The binder covered a patch on an ABM domain-containing protein from Pseudomonadota, where the end of a helix runs into a loop and further helices lie alongside. This surface mixes nonpolar side chains, acidic groups and exposed backbone. All structures and binding outcomes here came from computation, and none was measured.

The target: MPYVKIMATLLAKPGKAEELETLLFAMAPDCRMEPGNLRWDVWRDQAKADRYILDELYIDNAAAAAHRATPHFKNYLSRIHDLAERTAFVLDPVLVANKNG

The starting design, a 76-residue minibinder: GEPEIVITEEIFRRIERTLEELRKSKSPNAAAFYERHKAFARRAKDPEMRRKLARLFRRYDAHFARAAEELERARR

Here is the predicted structure of the unmutated complex.
Amino acid sequence: MPYVKIMATLLAKPGKAEELETLLFAMAPDCRMEPGNLRWDVWRDQAKADRYILDELYIDNAAAAAHRATPHFKNYLSRIHDLAERTAFVLDPVLVANKNG
Amino acid sequence: GEPEIVITEEIFRRIERTLEELRKSKSPNAAAFYERHKAFARRAKDPEMRRKLARLFRRYDAHFARAAEELERARR
Repeated sequence: MPYVKIMATLLAKPGKAEELETLLFAMAPDCRMEPGNLRWDVWRDQAKADRYILDELYIDNAAAAAHRATPHFKNYLSRIHDLAERTAFVLDPVLVANKNG
Repeated sequence: GEPEIVITEEIFRRIERTLEELRKSKSPNAAAFYERHKAFARRAKDPEMRRKLARLFRRYDAHFARAAEELERARR
């Protein structure tokens, strides 16, 4: 049974990168404590310092859906659009060498 | 109900670490996270893993029951 990958791009609005990082760092422990969360990491684009990539992995679609229902996710959504341009992708595996994704 | 899932030893150890972190947490949400983990654990497909998880959660039940009672009293 394949795990569910979510990737999100967050391009910080002018002057908002520090506040964006603060929000992401604060929510990471809560995300990692969710049942069925297997990864929640923040990466930065080497070529564009104000672009961040979230790398998320969930055991199944139910866990990914539960993530979106949490208070910390709702708080994130209430704030994120003032801080960044956000695009998120819920992904199926096409070719994944490591079963832990 | 939600489908059954395979809970591996690696995932079991993640739950174990998370429950201990929740027990030490001062967050008002810790009891809610605990209940969500119990619901998640009940979805385990393997009966042996279900029994292992039940034993694990019994180690924490009293703590989180008391935490939930304290939270209810504070909200009055």

The binder's first two helices lay over the target stretch from D30 to L38 and reached across to target I59 and D60. Each round made substitutions in the best design so far, which we will call the reference.

## Round 1: E2->D + S27->R

We began with two loop positions in the binder. E2 only grazed target A62, and S27 had no lasting contact with the target. With E2->D + S27->R, predicted affinity rose, and the variant became the reference.

R27 formed a salt bridge with target D30 and lay against target M33, while D2 settled against target A62. Arginine probably suited this spot because it offers a charged tip to the acid and a hydrocarbon stem to the methionine, although this round did not separate the two substitutions.

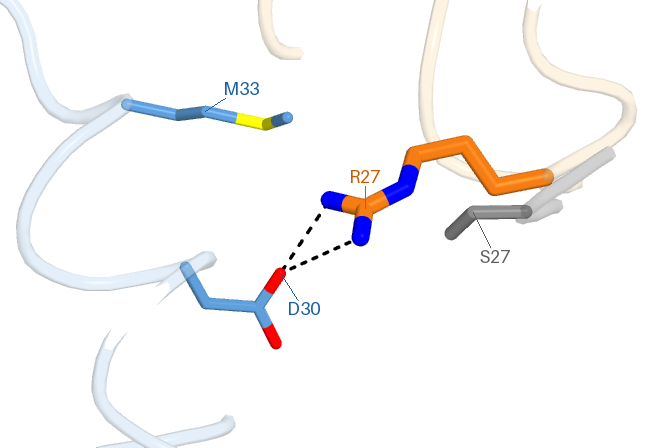
S27->R near target D30 and M33, with the old side chain gray, the new one orange and target residues blue. Only one of the repeated predictions is pictured each time, with dashes for its possible hydrogen bonds; the description keeps to bonds found in a majority of the models.

## Round 2: F33->L

In the binder's second helix, F33->L replaced an aromatic ring that rested on target D30 and M33. The variant came out ahead in the prediction and was carried forward.

L33 touched target M33 and E34. A smaller, more flexible hydrophobic group may have fitted the end of the target helix better than a rigid ring.

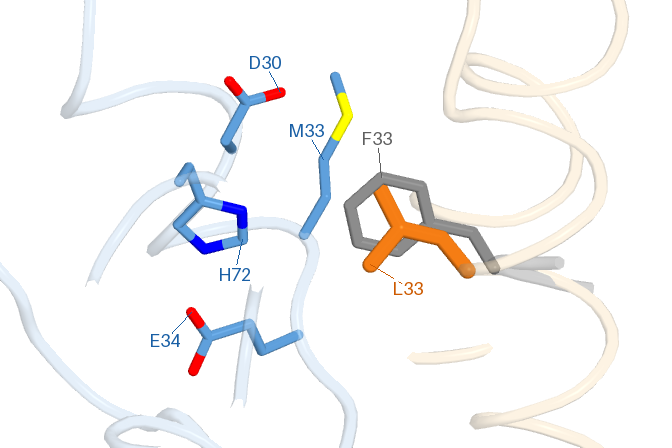
F33->L with target D30, M33, E34 and H72.

## Round 3: R36->L

One turn along that helix, R36->L changed a residue that leaned on target P35. The modelled interaction got stronger, and L36 joined the reference.

The leucine met both E34 and P35 of the target. Meanwhile, binder R14 let go of target L38 and gained hydrogen bonds to the backbone of target R32, E34 and P35. A compact nonpolar side chain plausibly suited the proline ring, though the rearrangement around R14 may also have contributed.

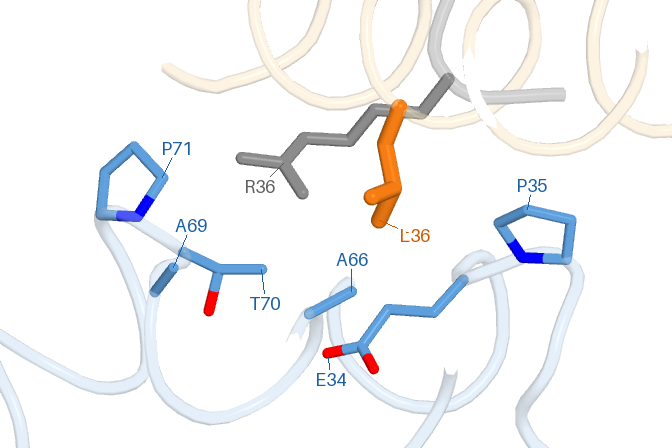
R36->L among target E34, P35, A66, T70 and P71.

## Round 4: A32->M + H37->L

Binder A32 touched target P71, while binder H37 hydrogen-bonded to the backbone of target M33 and contacted target P35. With A32->M + H37->L, predicted affinity fell sharply, so the reference stood.

M32 and L37 still reached their respective prolines, but leucine could not make the hydrogen bond. Binder R14 also lost its bond to target E34, and binder L33 lost touch with target D30 and E34. The missing polar group at position 37 was a likely cause, though the added bulk at 32 could have shared the blame.

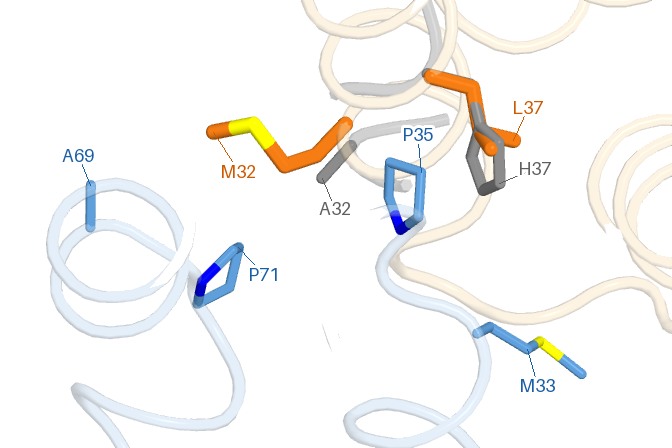
A32->M + H37->L with target M33, P35, A69 and P71.

## Round 5: R14->K + H37->N

R14->K + H37->N altered two binder residues that hydrogen-bonded to the target backbone: R14 at target R32, E34, P35 and N37, and H37 at target M33. The pair was superior by the score, and both were kept.

K14 retained the bonds to target R32, E34 and N37. The new asparagine preserved the bond to target M33 and the contact with target P35. Binder I15 now reached that proline too, while binder L33 left target E34. Smaller hydrogen-bond donors perhaps allowed a closer fit, but neither substitution could be credited alone.

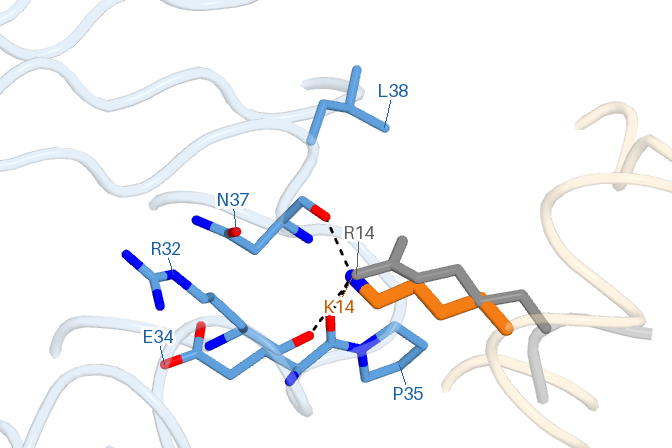
R14->K beside target R32, E34, P35, N37 and L38.

## Round 6: L33->R

L33->R put a positive charge where the binder's leucine lay against target D30 and M33. The modelled interaction got much weaker, and leucine stayed.

The variant could not be placed on the target with confidence, so no contacts were available to explain the result. Despite the acids nearby, the site presumably could not accommodate such a long, charged side chain.

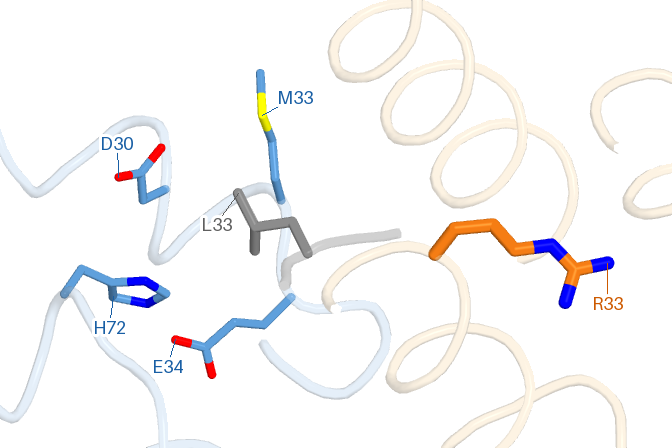
L33->R, laid onto the reference pose, with target D30, M33, E34 and H72.

## Round 7: I5->R

In the binder's opening loop, I5->R replaced a residue in contact with target M1. Predicted affinity decreased steeply, and the substitution was dropped.

Here too, the prediction yielded no reliable arrangement of the complex. One possibility is that isoleucine held the loop against a nonpolar spot that tolerated charge poorly.

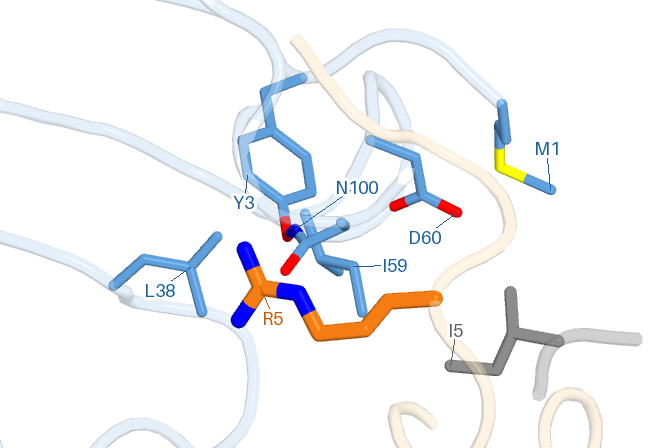
I5->R, overlaid on the reference pose, near target M1, Y3, L38, I59 and D60.

## Round 8: K14->R + L36->Q

Binder K14 bonded to the backbone of target R32, E34 and N37, and binder L36 covered target E34 and P35. K14->R + L36->Q came out behind in the prediction, leaving the reference unchanged.

R14 regained its bond to target P35 and Q36 kept the leucine's partners, but binder I15 lost contact with the proline. An extra hydrogen bond was therefore no guarantee of improvement. Poorer nonpolar cover of target P35, from either substitution, may have outweighed it.

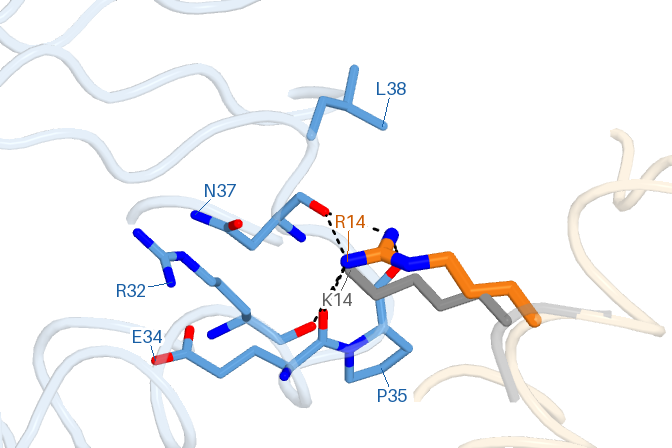
K14->R with target R32, E34, P35, N37 and L38.

## Round 9: N29->H

N29->H changed a binder loop residue that hydrogen-bonded to target D30 and touched target P71. Predicted affinity was essentially unchanged, and the reference kept asparagine.

H29 gave up the hydrogen bond but lay against both P71 and H72 of the target, and binder P3 picked up target M1. The new contacts may have offset the loss, or the bond may have been worth little.

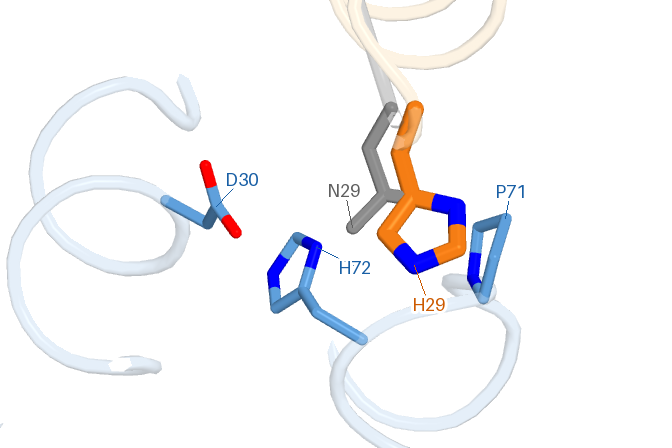
N29->H next to target D30, P71 and H72.

## Round 10: R43->Q

In the binder's second helix, R43->Q replaced the salt-bridge partner of target D60. The variant was inferior by the score and was set aside.

Q43 found no stable partner, and binder D2 came away from target A62. Being shorter and neutral, glutamine apparently lacked the reach and charge to hold this edge of the interface.

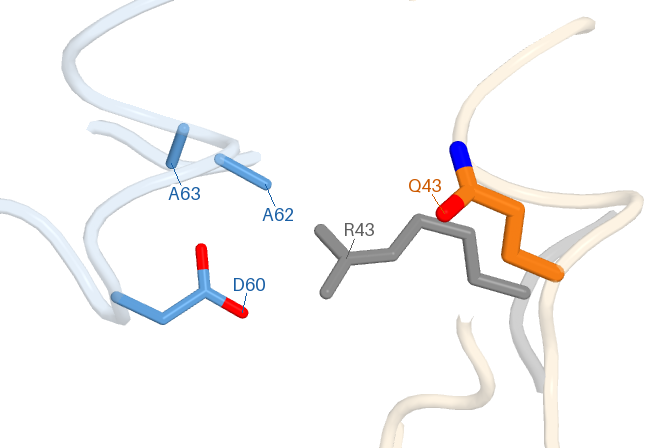
R43->Q with target D60, A62 and A63.

## Round 11: R27->L

Binder R27 paired with target D30 and rested along target M33. After R27->L, predicted affinity fell, so arginine remained.

Leucine preserved the methionine contact but not the salt bridge. This suggested that the charge itself was useful, beyond the nonpolar contact made by arginine's stem.

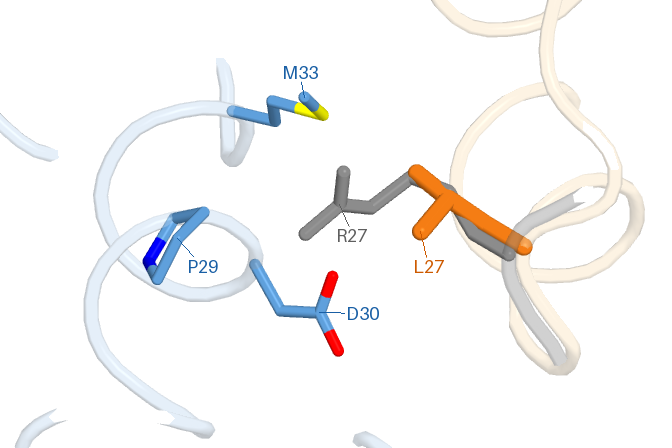
R27->L beside target P29, D30 and M33.

## Round 12: F40->Q

F40->Q exchanged the binder ring spanning target P35, G36 and I59 for an amide. The variant came out far behind in the prediction and was discarded.

Q40 touched target P35 and A66, abandoning G36 and I59. Binder V6 gained a backbone hydrogen bond to target D60, and binder L36 reached target T70, but binder D2, A32 and L33 lost target A62, P71 and M33, respectively. Such scattered changes suggested that the phenyl ring helped seat the whole binder.

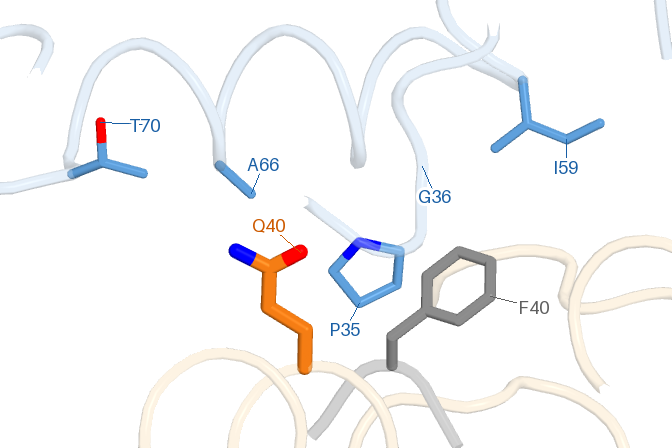
F40->Q among target P35, G36, I59, A66 and T70.

## Round 13: D2->L + N29->D

Binder D2 sat against target A62, while binder N29 bonded to target D30 and touched target P71. With D2->L + N29->D, the modelled interaction got weaker, and neither was adopted.

L2 and D29 still met the alanine and proline, but the hydrogen bond disappeared. Binder R27, A32 and L33 lost contact with target M33, P71 and D30, respectively, although binder I5 gained target I59. Repulsion between the new aspartate and target D30 was a plausible cause, though it was not tested alone.

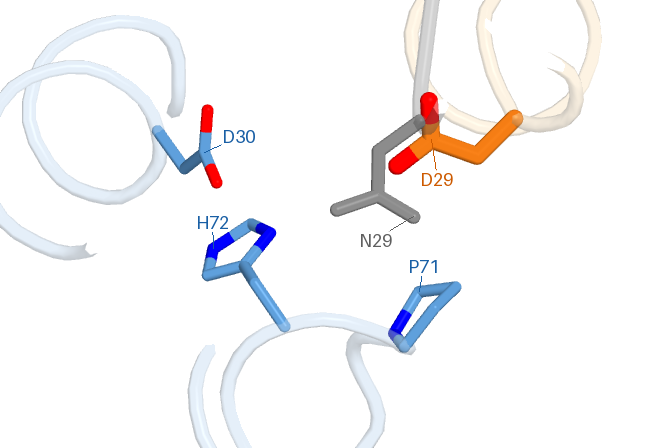
N29->D with target D30, P71 and H72.

## Round 14: D2->I

D2->I revisited the binder residue beside target A62, this time by itself. The variant was about level by the score, and aspartate stayed.

I2 only brushed the alanine. That contact therefore seemed to matter little, hinting that the accompanying substitutions had mattered more in rounds 1 and 13.

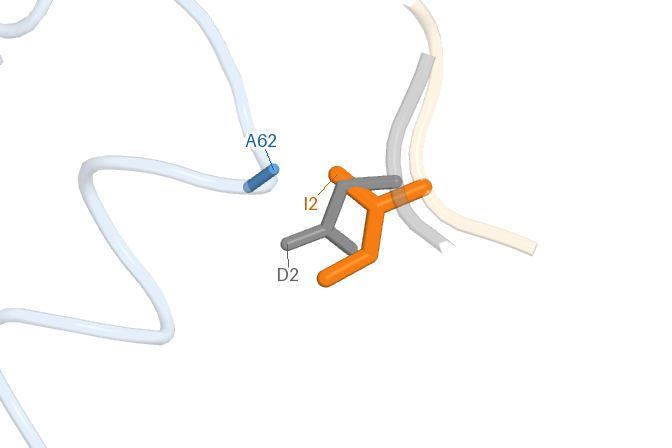
D2->I near target A62.

## Round 15: L33->I + R43->D

Binder L33 lay on target D30 and M33, and binder R43 paired with target D60. Predicted affinity decreased greatly with L33->I + R43->D, and the reference held.

I33 kept the leucine's partners and added target H72, whereas D43 made no persistent contact. Binder R27 gained target P29 and a bond to the backbone of target A26, but binder K14 lost its bond to target N37, and binder D2 left target A62. Placing an acid near target D60 probably hurt, consistent with round 10, though isoleucine's branching close to the helix backbone may have added to the cost.

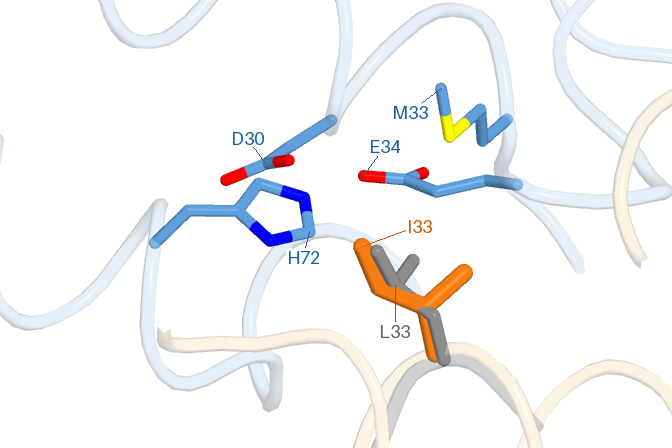
L33->I alongside target D30, M33, E34 and H72.

## Round 16: F40->Y

F40->Y added a hydroxyl to the binder ring covering target P35, G36 and I59. The result was far inferior by the score, and phenylalanine was retained.

Y40 touched the same residues, so its partners alone did not explain the outcome, but the binder shifted on the target. Together with round 12, this suggested a snug nonpolar site with little tolerance for a polar group.

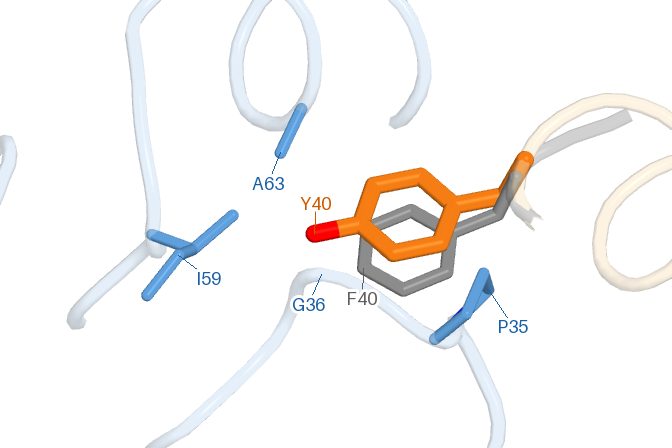
F40->Y with target P35, G36, I59 and A63.

## Round 17: K14->N + R27->Y

Binder K14 bonded to the backbone of target R32, E34 and N37, while binder R27 engaged target D30 and M33. With K14->N + R27->Y, the modelled interaction got far weaker, and the reference was kept.

N14 had no consistent hold on the target, probably because it was too short. Y27 touched the methionine but could not form the salt bridge. Both losses likely contributed, in unknown proportions.

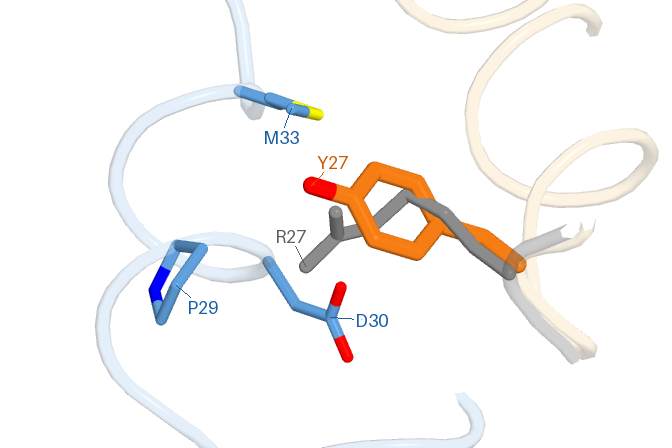
R27->Y near target P29, D30 and M33.

## The final design and what the target wants

The best design overall was the reference established in round 5, carrying E2->D + R14->K + S27->R + F33->L + R36->L + H37->N. It came out far ahead of the start in the prediction, with a confidently modelled interface.

The final sequence: GDPEIVITEEIFRKIERTLEELRKSKRPNAAALYELNKAFARRAKDPEMRRKLARLFRRYDAHFARAAEELERARR

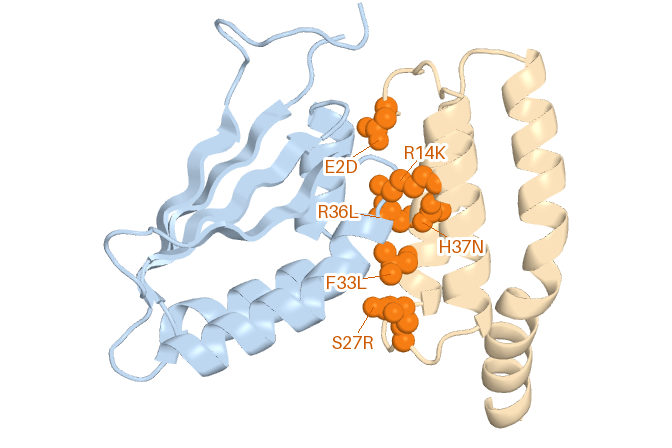
The final complex, with the target pale blue, the binder pale orange and side chains that differ from the start as orange spheres.

The predictions favored nonpolar cover over target M33, P35 and I59. On the binder, that meant phenylalanine at 40 and leucines at 33 and 36, supported by I15, T18, E21 and L22 in the first helix, with I5 against target M1. They also favored hydrogen-bond donors facing the target's exposed backbone: a long, positive side chain at binder position 14 and a polar one at 37, with lysine and asparagine the best pairing tried. At the edges, binder arginines at 27 and 43 complemented target D30 and D60.

Binder position 2 tolerated isoleucine, and 29 tolerated histidine. The predictions argued against arginine at 5 or 33, a polar group at 40, even tyrosine's hydroxyl, and the loss of either salt bridge. Less certainly, because the substitutions came in pairs, they disfavored an acid at 29 or 43, a short side chain at 14, glutamine at 36 and a nonpolar residue at 37.